# Substitutions in a helical minibinder against PTS glucose transporter subunit IIA

This site on the Bacillota PTS glucose transporter subunit IIA posed a mixed chemical problem. Methionines, phenylalanines and valines lay among acidic side chains and loop backbone, so a binder had to cover greasy surface without stranding polar groups.

Target sequence: MIYYLLCKRFLSLSLSLKNLFSTKGDGLVFNKLFKGKNKEKHADIKSKSFQFIYPLEGKVIPIEDVPDPVFSQKMMGEGFAIEPTNNMVKSPVDGEVISVFPTKHAVSLKDHIGNEILIHVGLDTVTLKGKGFKSFVKSGQSVKQGDKLLEVDFEFLKDKVPSIVTPVIITNLQDEQKVVTKEDHVEIG

Starting 63-residue binder: WSERILRFLARIKRRYKKRGPPGDPEIKSKLYRYLYDMLVAESPDVSSEEIKEFLQEFMASLL

All structures and effects of substitutions were inferred from computed predictions, not measured. Each variant was compared with the template, meaning the best design up to that point. Residues numbered up to 63 are the binder's unless marked otherwise, and higher numbers are the target's.

## Arginine 19 to phenylalanine, proline 22 to leucine

Relative to the template, these substitutions weakened the predicted association. On helix 1, Arg19 had hydrogen-bonded to target Gln73 and rested against Met75, whereas phenylalanine only grazed Gln73. In the following loop, Leu22 lost proline's faint contact with Met75.

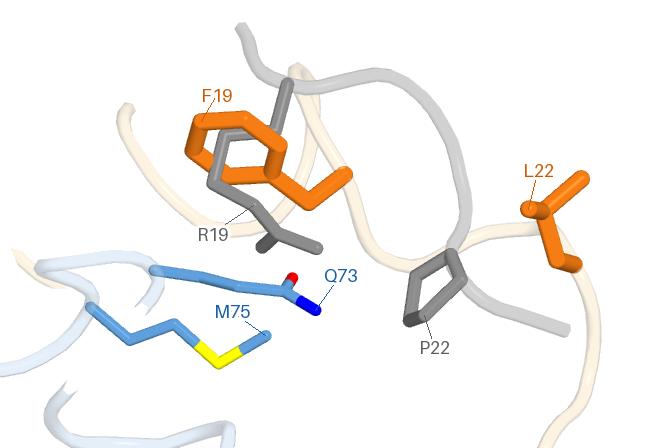
Arginine 19 to phenylalanine and proline 22 to leucine, with old side chains gray, new ones orange, and target Gln73 and Met75 blue. Each close-up shows one of several predicted models, with close polar atoms joined by dashes; the discussion ignores those that don't recur across predictions.

## Lysine 30 to arginine, aspartate 37 to proline

With both substitutions in helix 2, predicted binding was essentially unchanged. Arg30 kept the salt bridge to target Asp68 and added another to Asp124, while Pro37 added contact with His105. However, the binder shifted and Arg11 lost Glu116 and Thr171, possibly offsetting those gains.

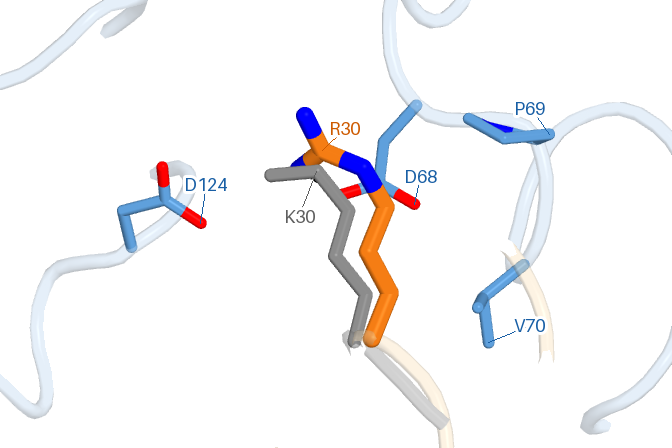
Lysine 30 to arginine beside target Asp68 and Asp124.

## Lysine 30 to arginine, glutamate 57 to histidine

Owing to this pair, the modelled complex strengthened, and the variant became the template. Arginine's broad guanidinium group again bridged target Asp68 and Asp124, where lysine had reached only Asp68. His57 on helix 3 made no lasting contact, so Arg30 seemed the likelier contributor, though it was never tested alone.

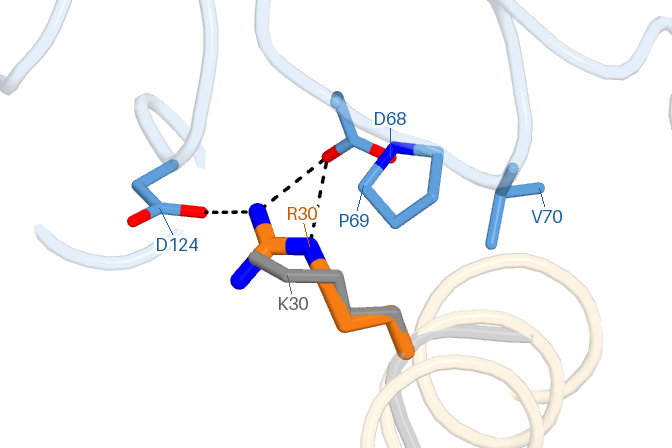
Lysine 30 to arginine among target Asp68, Pro69, Val70 and Asp124.

## Arginine 19 to alanine, methionine 38 to valine

The outcome was a gain in predicted binding, and both substitutions were carried forward. Ala19 gave up bonds to target Gln73 and Glu78 but removed a positive charge near Lys74. Val38 on helix 2 kept Phe101 and lost Leu118. The binder resettled, with Ala41's backbone hydrogen-bonding to Ser99. Reduced repulsion or better seating may have helped.

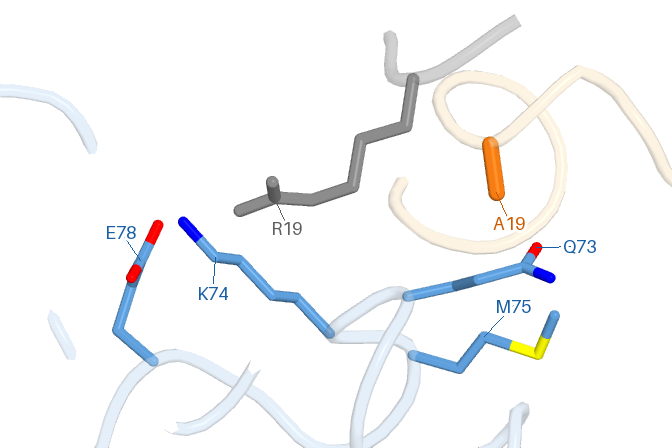
Arginine 19 to alanine near target Gln73, Lys74 and Glu78.

## Arginine 15 to asparagine, proline 22 to asparagine

This variant roughly matched the template in predicted binding. On helix 1, Arg15 had hydrogen-bonded to the backbone of target Met76 and Thr171. The shorter asparagine bonded to Met75's backbone instead. Asn22 lost Met75, but Ala19 and Pro21 settled against it, perhaps compensating.

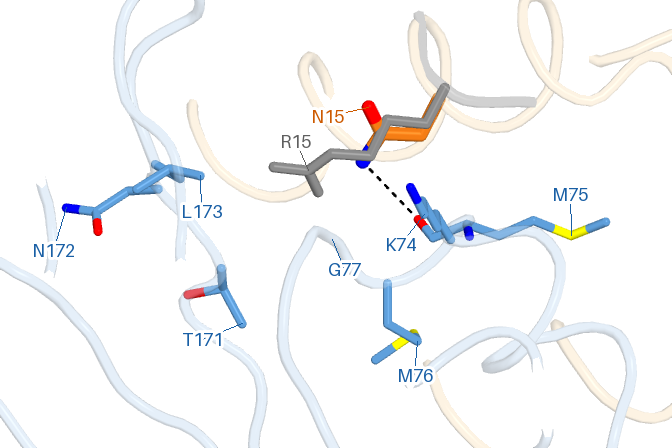
Arginine 15 to asparagine near target Met75, Met76 and Thr171.

## Phenylalanine 8 to glutamate, isoleucine 27 to threonine

Compared with the template, this pair greatly weakened the predicted association. Phe8 on helix 1 had covered target Met76 and Thr171. Glutamate lost both and put a negative charge near Glu116. Thr27 on helix 2 retained Pro69 and Met75, making position 8 the stronger suspect.

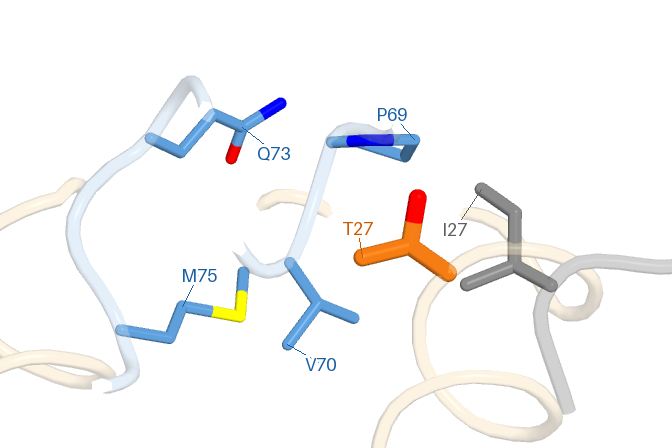
Isoleucine 27 to threonine beside target Pro69 and Met75.

## Arginine 15 to valine, alanine 41 to serine

The result was a steep decline in predicted binding. Valine, whose side chain cannot hydrogen-bond, lost arginine's links to the target backbone and only brushed the Met75 loop. Ser41 on helix 2 still engaged Ser99 and Phe101, although its share of the decline remained unknown.

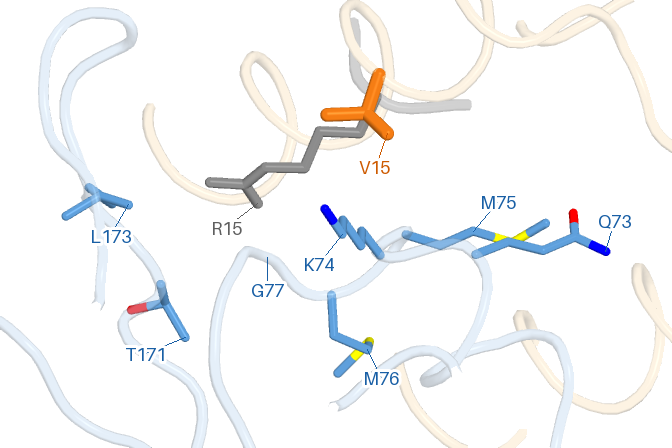
Arginine 15 to valine near target Met75, Met76 and Thr171.

## Proline 22 to asparagine, aspartate 37 to glutamate

With these substitutions, the modelled complex held about as well as before. The longer Glu37 kept target Phe101, reached Val126 and hydrogen-bonded to His105 and His120, while Asn22 lost Met75. The added contacts brought no clear net benefit.

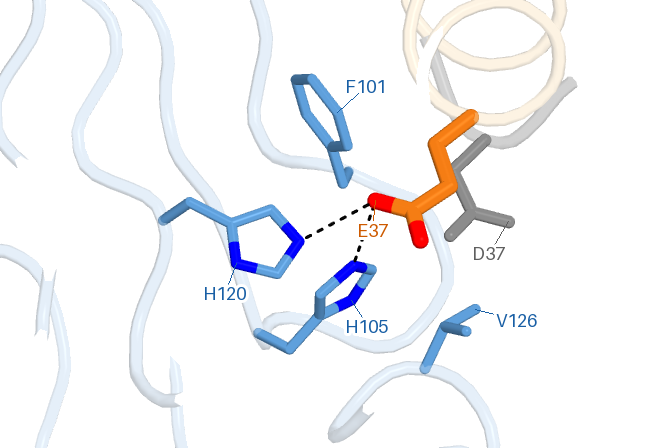
Aspartate 37 to glutamate among target Phe101, His105, His120 and Val126.

## Arginine 11 to leucine, lysine 13 to isoleucine

The outcome of this helix 1 pair was a loss of predicted binding. Leu11 touched target Asn172 as arginine had, and position 13 had no stable contact either way. The binder shifted and Pro22 left Met75, but the contacts offered little further explanation.

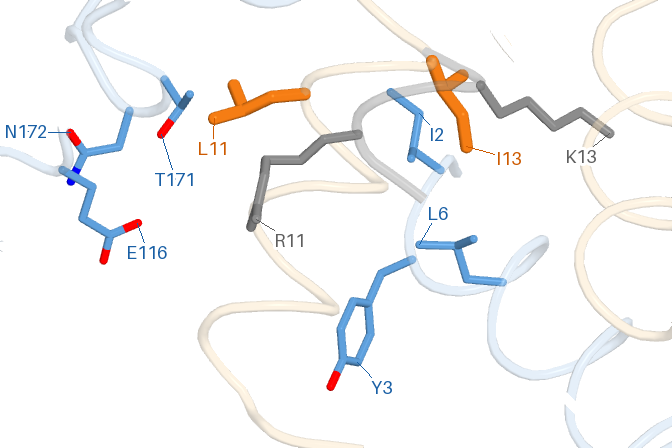
Arginine 11 to leucine and lysine 13 to isoleucine, with target Glu116, Thr171 and Asn172.

## Tyrosine 34 to tryptophan, aspartate 37 to serine

This variant fell far short of the template in predicted binding. From the middle of helix 2, Tyr34 had hydrogen-bonded to target Asp68 while nestling against Val70, Phe71, Met76 and His120. Tryptophan touched only Met76 and Leu118, suggesting that the larger ring, lacking the hydroxyl, fitted poorly. Ser37 kept Phe101.

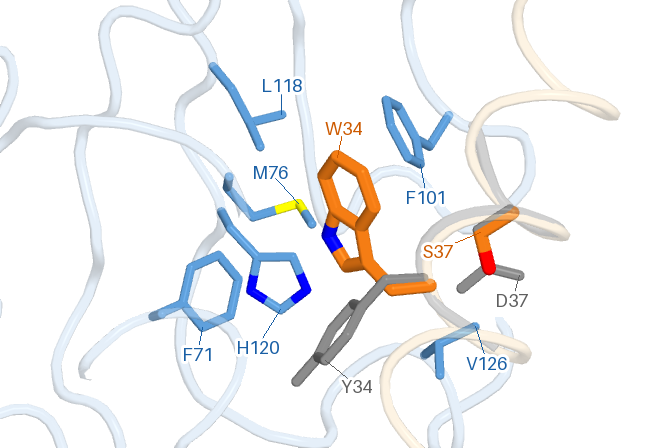
Tyrosine 34 to tryptophan and aspartate 37 to serine, with target Phe71, Met76, Phe101 and Leu118.

## Arginine 4 to threonine, phenylalanine 58 to histidine

Relative to the template, these substitutions sharply weakened the predicted association, and the binder could not be placed reliably. Early in helix 1, Arg4 had lain against target Ile98 and formed a salt bridge with Glu116, which threonine could not reproduce. Phe58 on helix 3 had no stable target contact but may have supported the fold.

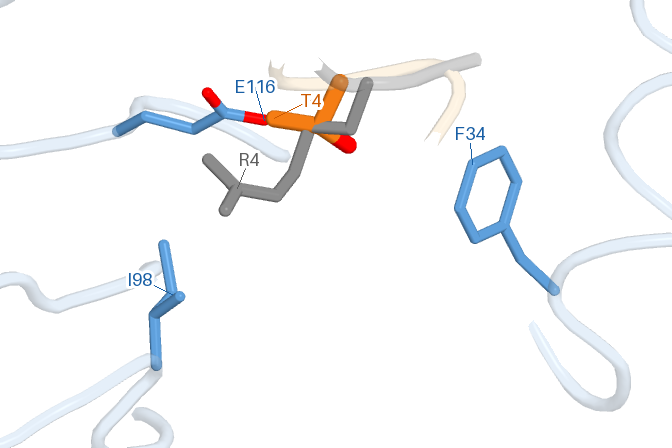
Arginine 4 to threonine, overlaid on the template's pose, near target Ile98 and Glu116.

## Arginine 4 to valine, proline 22 to leucine

The result for predicted binding was a large decline, again without a dependable placement. Valine could not pair with target Glu116, and the proline that had touched Met75 was gone. Both position 4 variants implicated arginine's charge and reach, though neither isolated it.

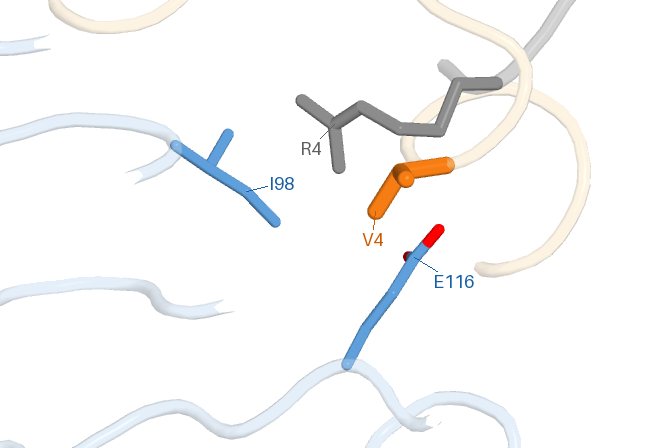
Arginine 4 to valine, overlaid on the template's pose, near target Ile98 and Glu116.

## Leucine 31 to valine, leucine 35 to alanine

Owing to these helix 2 substitutions, the modelled complex weakened. Val31 kept target Val70, and Ala35 lost only a glancing contact with Met76. Yet Ile12 and Arg15 stopped packing against Met76, and Phe8 left Thr171, suggesting that the leucines had helped position helix 1.

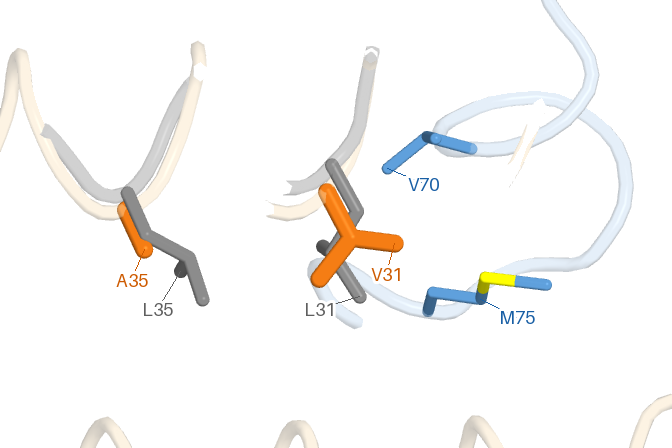
Leucine 31 to valine and leucine 35 to alanine, with target Val70 and Met75.

## Aspartate 37 to threonine, alanine 41 to isoleucine

The outcome was a large loss of predicted binding. Both positions still touched target Phe101, but Ile41 gained Pro102 and lost the backbone hydrogen bond to Ser99. Tyr34 also left Met76, and Glu42 left Ile98. Isoleucine's bulk may have displaced helix 2.

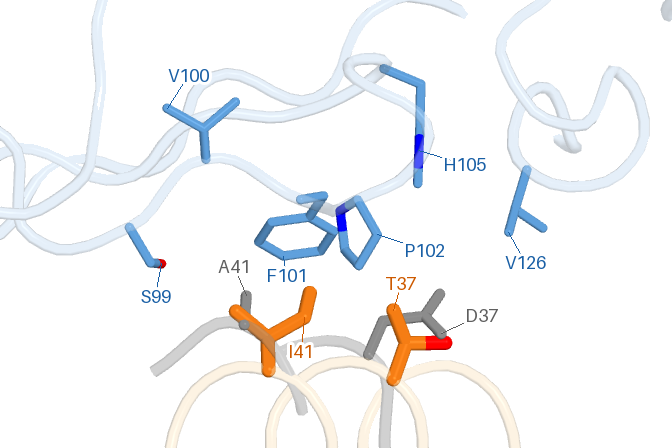
Aspartate 37 to threonine and alanine 41 to isoleucine near target Ser99, Phe101 and Pro102.

## Arginine 15 to asparagine, arginine 33 to glycine

The binder carrying this pair was about level with the template in predicted binding. Asn15 again exchanged arginine's hydrogen bonds for one to the backbone of target Met75. Position 33 on helix 2 made no persistent contact as either residue.

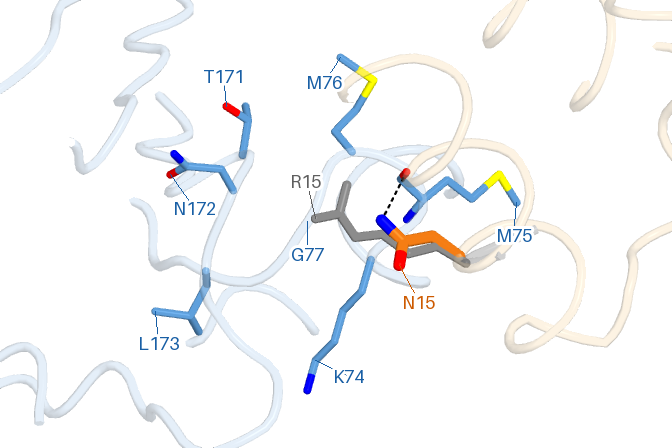
Arginine 15 to asparagine beside target Met75, Met76 and Gly77.

## Alanine 19 to leucine, arginine 30 to leucine

Against the template, these substitutions weakened the predicted association. Leu19 pressed against target Gln73 and Met75, which alanine had only skimmed. Leu30 met Pro69 and Val70 but forfeited the salt bridges to Asp68 and Asp124. The extra hydrophobic contact apparently could not replace that charge pairing.

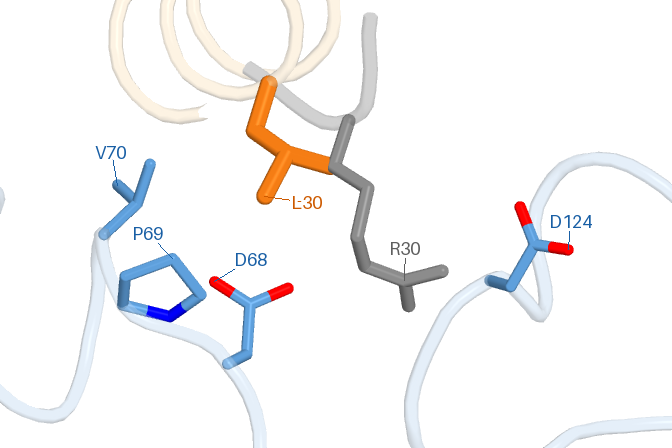
Arginine 30 to leucine among target Asp68, Pro69, Val70 and Asp124.

## The final design and what this target wanted

The best design came from the fourth variant and was predicted to bind far better than the start, with a confidently modelled interface. It combined arginine 19 to alanine, lysine 30 to arginine, methionine 38 to valine and glutamate 57 to histidine.

Final sequence: WSERILRFLARIKRRYKKAGPPGDPEIKSRLYRYLYDVLVAESPDVSSEEIKEFLQHFMASLL

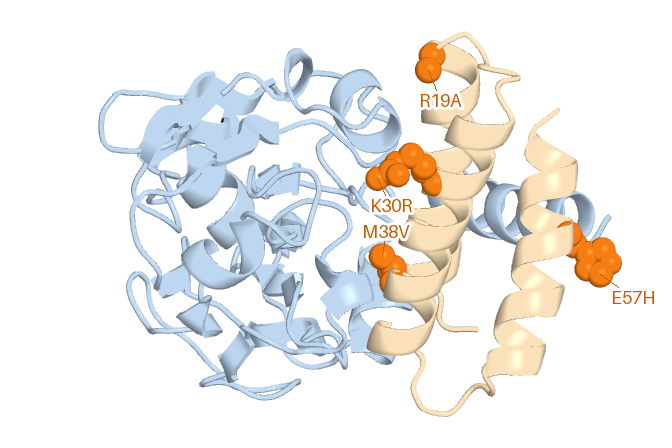
The final complex, with the target pale blue, the binder pale orange and the substituted side chains as orange spheres.

Because substitutions came in pairs, preferences at single positions remained inferences. The predictions favored a hydrophobic center, with Phe8, Ile12 and Tyr34 around target Met76, supported by leucines at 31 and 35. They also favored partners for the target's acids: Arg4 for Glu116, Arg30 for Asp68 and Asp124, and the Tyr34 hydroxyl for Asp68. Position 15 suited a hydrogen-bond donor, arginine or asparagine, facing the target's loop backbone. Alanine suited 19 and 41, valine served at 38, and position 37 accepted several side chains against Phe101.

The predictions argued against an acid at 8, tryptophan at 34, valine at 15, bulky hydrophobic residues at 19 or 41, and removing the positive charge at 4 or 30.